Student: What surface does this minibinder cover on its target, pyridoxamine 5'-phosphate oxidase from Streptomyces?

The target sequence: MTAGRLAEMSGAEALWLLEGSARGRLVLLRRGEPVVRPAAHLDARHLVVRAPVQAASVPPAVTYQVDDLPGSAVPGWSITVMGPATEIAEPHEAAHCRRTLDGWVHGPHDTLLRITP

The starting binder: GLTEEQRKEMLKIQVALAIKQAEEKKKNPKKAKGQPVLPEAGIYPSGGEPTLSQLEKMRDQLKAFIEIDKDKDKEKAKELEDLLKRLEKVIASQ

Predicted structure:
Amino acid sequence: MTAGRLAEMSGAEALWLLEGSARGRLVLLRRGEPVVRPAAHLDARHLVVRAPVQAASVPPAVTYQVDDLPGSAVPGWSITVMGPATEIAEPHEAAHCRRTLDGWVHGPHDTLLRITP
Amino acid sequence: GLTEEQRKEMLKIQVALAIKQAEEKKKNPKKAKGQPVLPEAGIYPSGGEPTLSQLEKMRDQLKAFIEIDKDKDKEKAKELEDLLKRLEKVIASQ
């Protein structure tokens, strides 16, 4: 992020930037506090996120953040996606998503979420 | 449409992030970054700090959910009341 908020962007630009990136941060609440988990995503229009969280602990809505903030001298961007989250548990879909989002998530849990903006 | 529980959770996230931003601003005024979250589901570019008007809307919405919960689920209502107290401190500091 640069000093101040320089970029105004359309929803189409946000989708394009999401499509051109692969990693972000899942934000959810635990006891009223934001908890941040590293995550990977695909398909900006049908946003699928893979993150090290317990599926049973996922609240009805979450936030997913993606940014590219290269430094003070170069403008960057930041995108927030907020909305309902549902687990992708159907075996064929889940296997496909995991093959596409290979190996980035580390930890005892590995959950696929669809976030509907 | 969004369910009541989904709307409540989205509001809670917005409020919690606004509180966290204000707390970080107090600790590190030159490094504080506003990442306001719009009140509805969607894909949004990040923007500046929430305005006072936006904080007041969050407060009013939170009060409405507290009224719904206080006779149904006292523990959930208390959680929202704790968030409300913190949010009101943020509003008062504006």

Tutor: Mostly strands and the loops beside them. The binder's first helix lies across the target's L29, P34, A61 and M82, while a short binder strand pairs with the target backbone at T80 and M82. All structures and binding changes here come from computer prediction, not laboratory measurement.

Student: The first step is L to Y at position 2, a binder loop residue resting on the target's P84. What happens?

Tutor: It is predicted to strengthen binding greatly, and Y2 enters the parent sequence, the best design so far, on which each step builds. Tyrosine still rests on P84; its flat ring may cover the proline better.

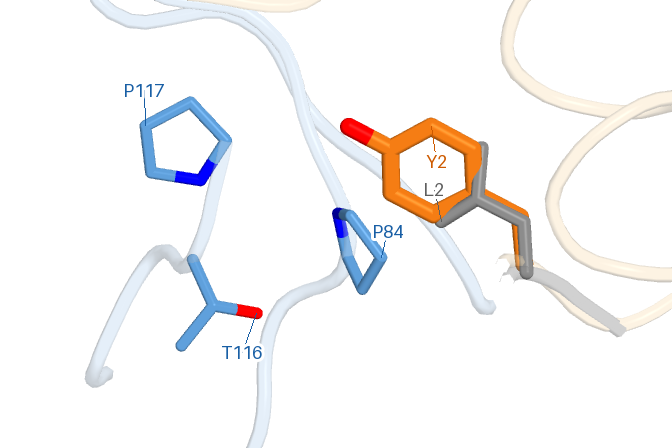
L to Y at position 2 near the target's P84, T116 and P117, with the old side chain gray, the new one orange and target residues blue. Only one of the repeated predictions is pictured each time, with dashes for its possible hydrogen bonds; the text counts only contacts that most of the models share.

Student: In the first helix, K12 lies against the target's L29. What about K to I at position 12?

Tutor: The variant is far less likely to bind, by the model, so K12 stays. No reliable bound arrangement emerges. Perhaps lysine's flexible stem fits along L29 where a branched isoleucine cannot.

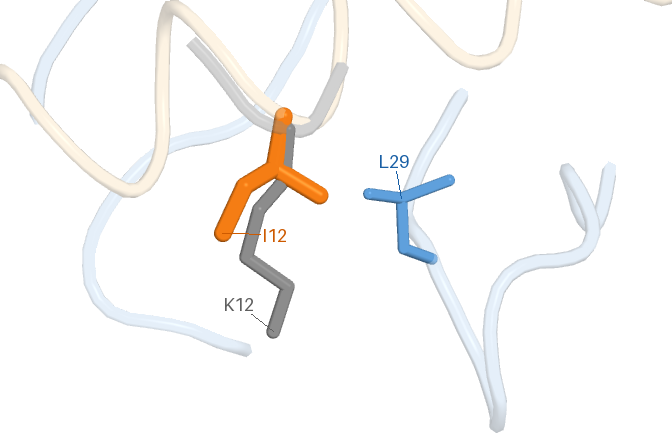
K to I at position 12, beside the target's L29.

Student: And A to I at position 41, where the loop alanine only grazes the target's M82?

Tutor: Predicted binding is essentially unchanged, and the parent sequence keeps alanine. Isoleucine also just brushes M82, so the extra bulk seems to find little to hold, although the binder's Y2 now reaches the target's P117.

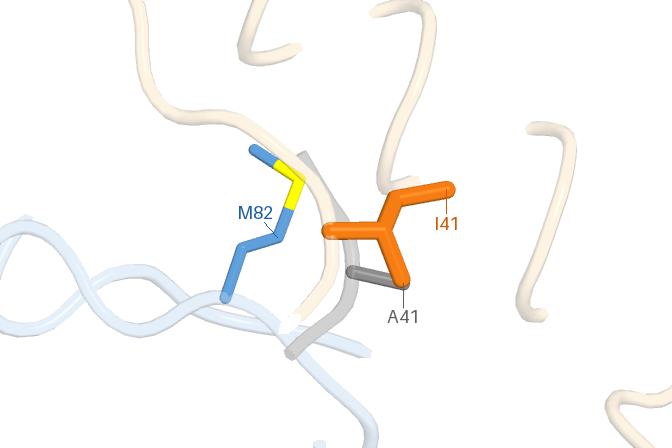
A to I at position 41, near the target's M82.

Student: The binder's loop residue Q35 has no lasting contact with the target. What does Q to N at position 35 do?

Tutor: It makes no appreciable difference to predicted binding and is not kept. The shorter amide finds no regular partner either.

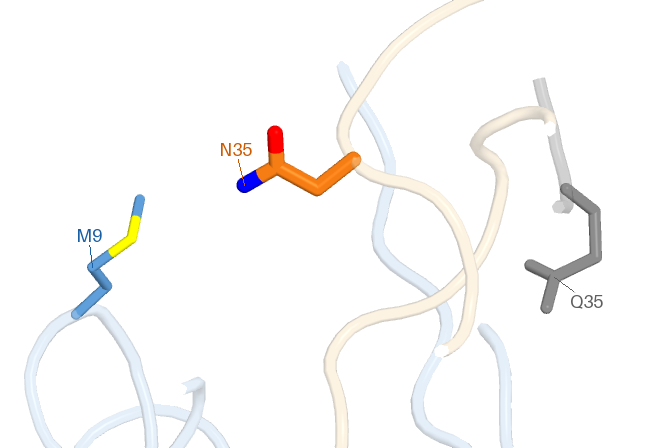
Q to N at position 35, with the target's M9 and the old binder overlaid on the new pose.

Student: Next is E to Q at position 9. This helix glutamate sits against the target's P59, P60 and A61.

Tutor: That is predicted to destabilize the complex severely, so E9 remains. The variant has no dependable placement. Since the side chains are similar in shape, the charge may matter, but the contacts don't explain why.

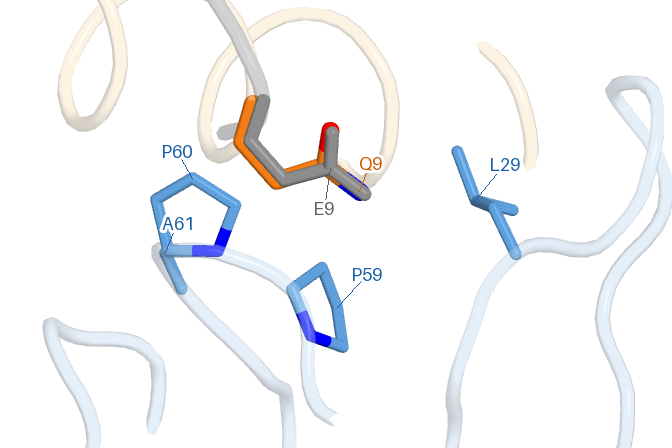
E to Q at position 9, with the target's L29, P59, P60 and A61.

Student: What about M to E at position 10 together with A to E at position 16? In that helix, M10 touches the target's A61, M82 and G83, and A16 touches L29 and P34.

Tutor: The pair is predicted to impair binding heavily, and neither is kept. No convincing complex forms in the model. Burying charges against nonpolar surface is probably costly, though the blame cannot be divided between the mutations.

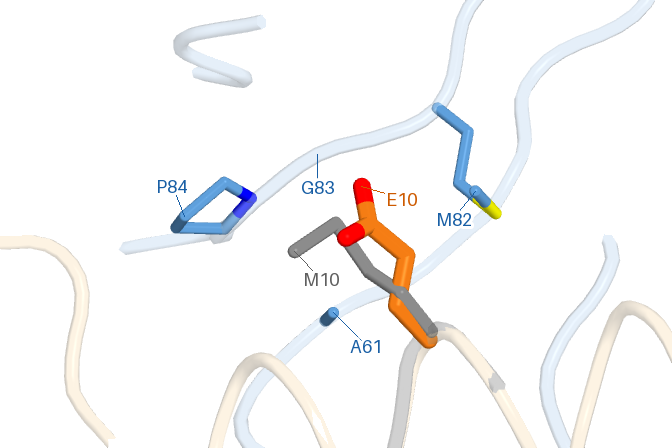
M to E at position 10, overlaid on the parent's pose by the target's A61, M82, G83 and P84.

Student: Suppose the only mutation is M to A at position 10, at that same patch?

Tutor: Predicted binding weakens sharply, and methionine stays. Again the binder has no trustworthy position. Alanine adds no charge, which suggests that losing methionine's long nonpolar side chain is damaging in itself.

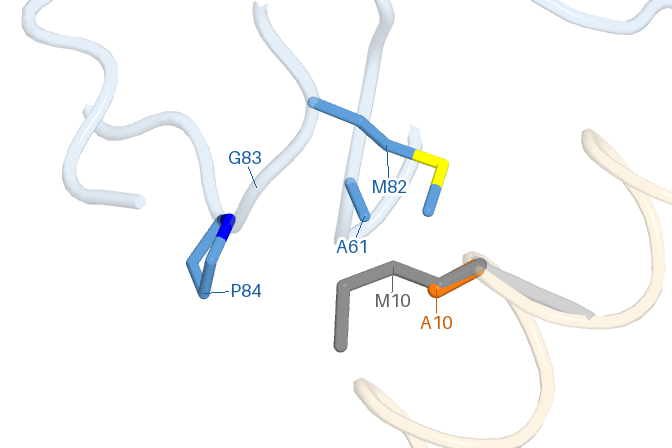
M to A at position 10, overlaid on the parent's pose by the target's A61, M82, G83 and P84.

Student: The helix's I13 nestles among the target's L29, V62 and M82. How does I to L at position 13 fare?

Tutor: By the model it is much less likely to bind, so I13 is retained. Leucine keeps those neighbors and adds T63, but the binder shifts: its Q6 leaves the target's P60, and its E9 leaves P59 and A61. Moving the side chain's branch point apparently reseats the helix.

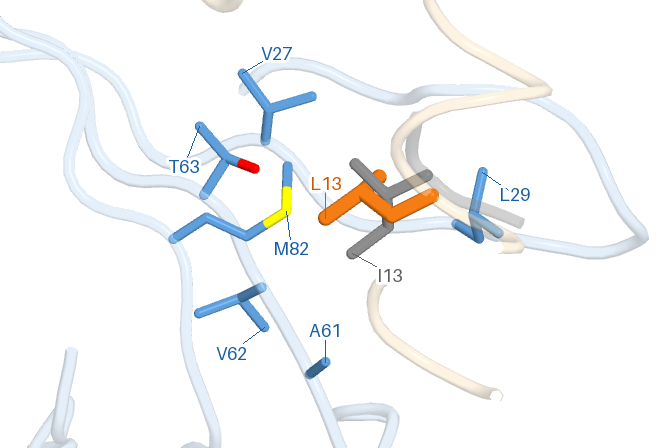
I to L at position 13, among the target's V27, L29, A61, V62, T63 and M82.

Student: Earlier in the helix, E5 hardly reaches the target's P60. What follows from E to L at position 5?

Tutor: A large predicted weakening of binding, so it is dropped. Leucine does settle against P60, but the binder moves, its Q6 loses P60, and its Y44 loses the backbone hydrogen bond to the target's T80. The new contact seems to come at the expense of the wider fit.

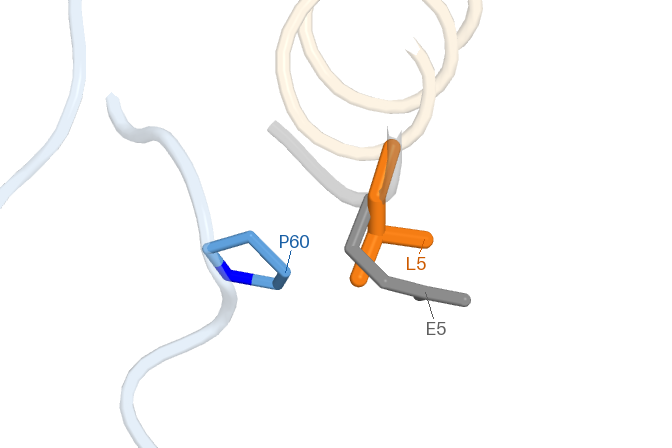
E to L at position 5, beside the target's P60.

Student: Now take M to V at position 10 with I to F at position 43. M10 covers the target's A61, M82 and G83, while I43, in the binder's strand, touches L18 and V81.

Tutor: Together they are predicted to destabilize the complex strongly, and both are discarded. No credible binding arrangement appears. Valine may be too short and phenylalanine too bulky, but their effects cannot be separated here.

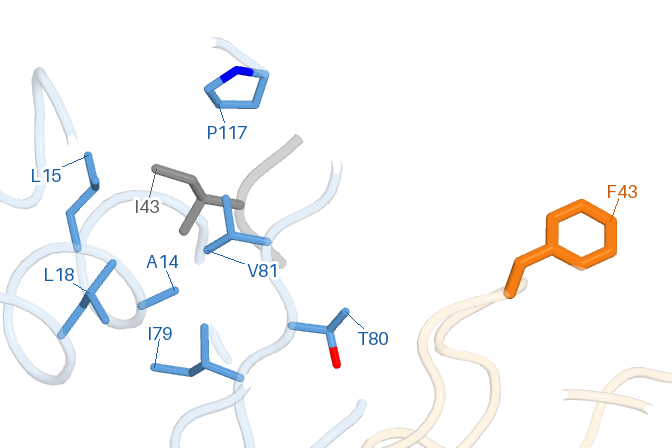
I to F at position 43, overlaid on the parent's pose near the target's A14, L15, L18, I79, T80, V81 and P117.

Student: And M to I at position 10 alone, against the same A61, M82 and G83?

Tutor: This is predicted to impair binding greatly, leaving methionine in place. Isoleucine holds only A61, the binder slips, and the backbone bond from its Y44 to the target's T80 disappears. Every replacement tried here is consistent with a need for a long, unbranched, nonpolar side chain.

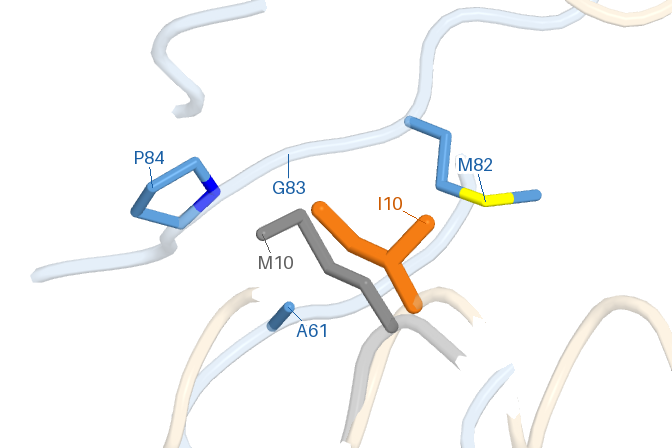
M to I at position 10, with the target's A61, M82, G83 and P84.

Student: What about E to A at position 5 plus A to P at position 41? The old residues merely skim the target's P60 and M82, respectively.

Tutor: The complex is predicted to be about as stable as before, and the parent sequence stands. A5 rests on P60, while P41 lightly brushes M82 and P117. Unless the effects cancel, position 5 can do without its charge, so leucine's trouble there may have been its nonpolar bulk.

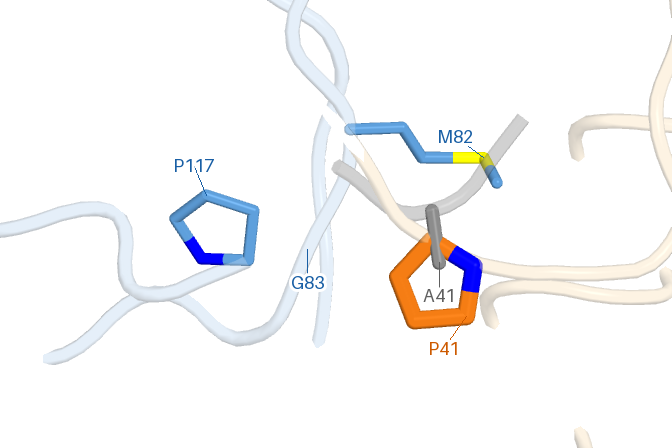
A to P at position 41, near the target's M82, G83 and P117.

Student: Then Y to H at position 2 with Q to H at position 6? Y2 rests on the target's P84, and the helix's Q6 on P60 and P84.

Tutor: Binding becomes far less likely, by the model, so Y2 and Q6 remain. The binder finds no well-defined seat. Histidine's compact polar ring may cover these prolines poorly, though either mutation could be responsible.

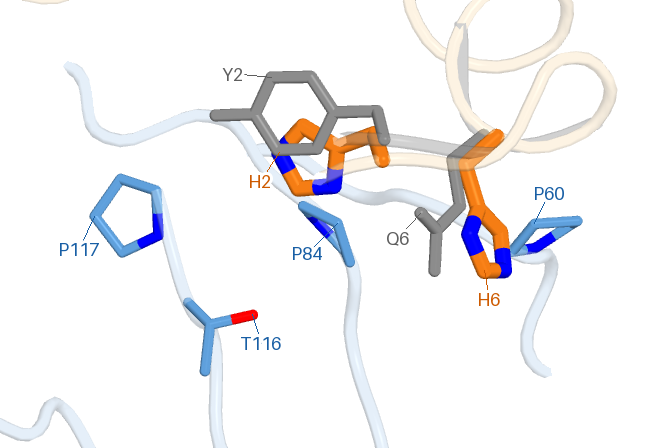
Y to H at position 2 and Q to H at position 6, overlaid on the parent's pose by the target's P60, P84, T116 and P117.

Student: Consider L to F at position 17 and P to S at position 45. The helix's L17 touches the target's P34, and the loop's P45 touches the target's M9.

Tutor: The pair is predicted to improve binding, and both join the parent sequence. F17 lies on the target's V27 and T63, while S45 keeps the M9 contact and adds a hydrogen bond to its backbone. Broader ring packing, the new polar bond or both could account for the gain.

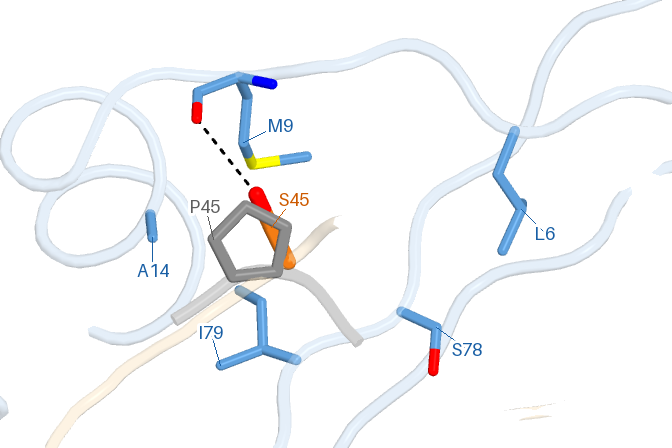
P to S at position 45, with the target's L6, M9, A14, S78 and I79.

Student: The binder's loop residue P39 leans on the target's M82. What does P to L at position 39 bring?

Tutor: It is predicted to weaken binding substantially, so proline is kept. No reliable complex emerges. Proline restricts the backbone and may shape the loop leading into the binder's strand, a role leucine would fill poorly.

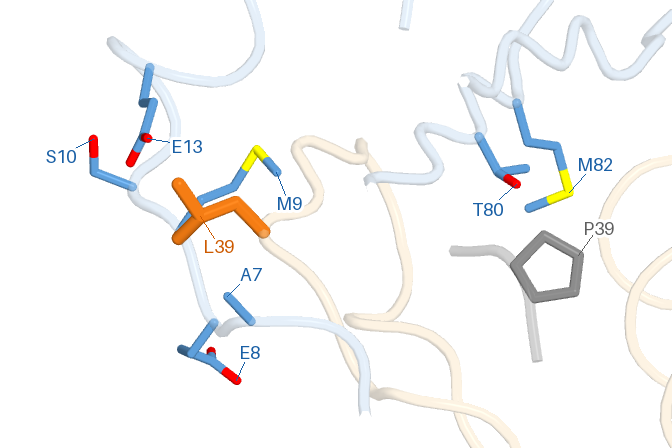
P to L at position 39, overlaid on the parent's pose near the target's A7, E8, M9, S10, E13, T80 and M82.

Student: How about Q to F at position 35, where glutamine has no consistent target partner?

Tutor: That is predicted to stabilize the complex greatly, and F35 is carried forward. Its ring meets the target's P34, as the binder's F17 now does too. The binder's G34 backbone gains a hydrogen bond to the target's Q65, and its P36 settles on T80. Meanwhile the binder's K20, P39 and I43 let go of the target's P34, M82 and L15, respectively. The ring probably anchors this loop on nonpolar surface, which neither amide did.

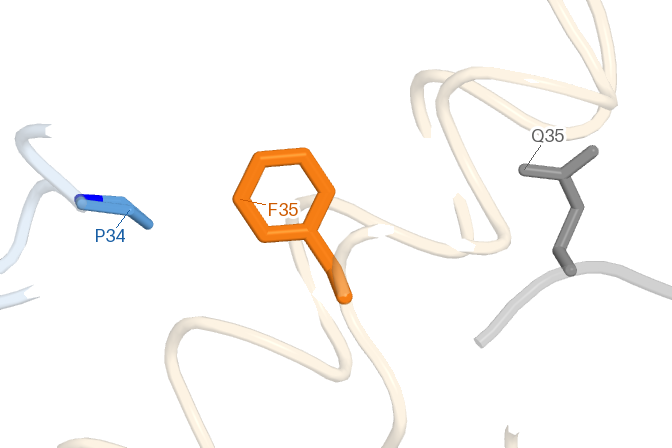
Q to F at position 35, beside the target's P34, with the old binder overlaid on the new pose.

Student: Which design comes out best overall?

Tutor: The one carrying Y2, F17, F35 and S45. It has a confidently modelled interface and is predicted to bind far more strongly than the starting binder.

Its sequence: GYTEEQRKEMLKIQVAFAIKQAEEKKKNPKKAKGFPVLPEAGIYSSGGEPTLSQLEKMRDQLKAFIEIDKDKDKEKAKELEDLLKRLEKVIASQ

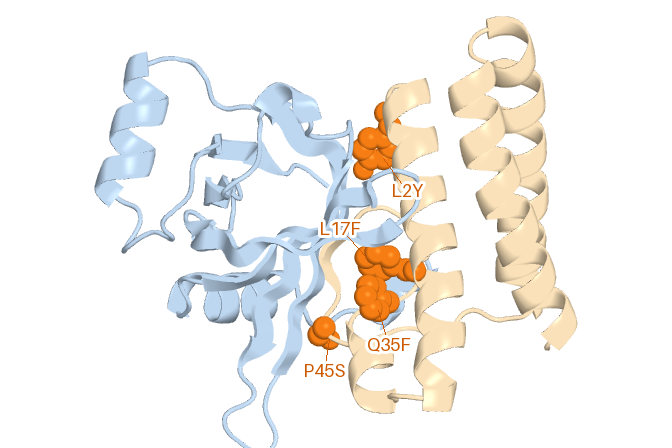
The final complex, with the target pale blue, the binder pale orange and side chains that differ from the start as orange spheres.

Student: So what does this target want from a binder?

Tutor: The predictions favor a closely fitted first helix: a long, unbranched M10 over the target's A61 and G83, a beta-branched I13 among L29, V62 and M82, flexible K12 along L29, and acidic E9 by P59 and P60. They favor aromatic rings on the target's prolines, with Y2 on P84 and F35 on P34. F17 and the hydrogen-bonding S45 are supported only as a pair.

They also favor keeping the binder's P39 and the backbone pairing of its G42 and Y44 with the target's M82 and T80. Position 41 looks tolerant. What they disfavor is shortening or branching position 10, leucine at 5 or 13, and, judging from a paired change, charges facing the nonpolar patch. Even a conservative mutation that adds a contact can lower predicted binding when the rest of the binder moves out of place.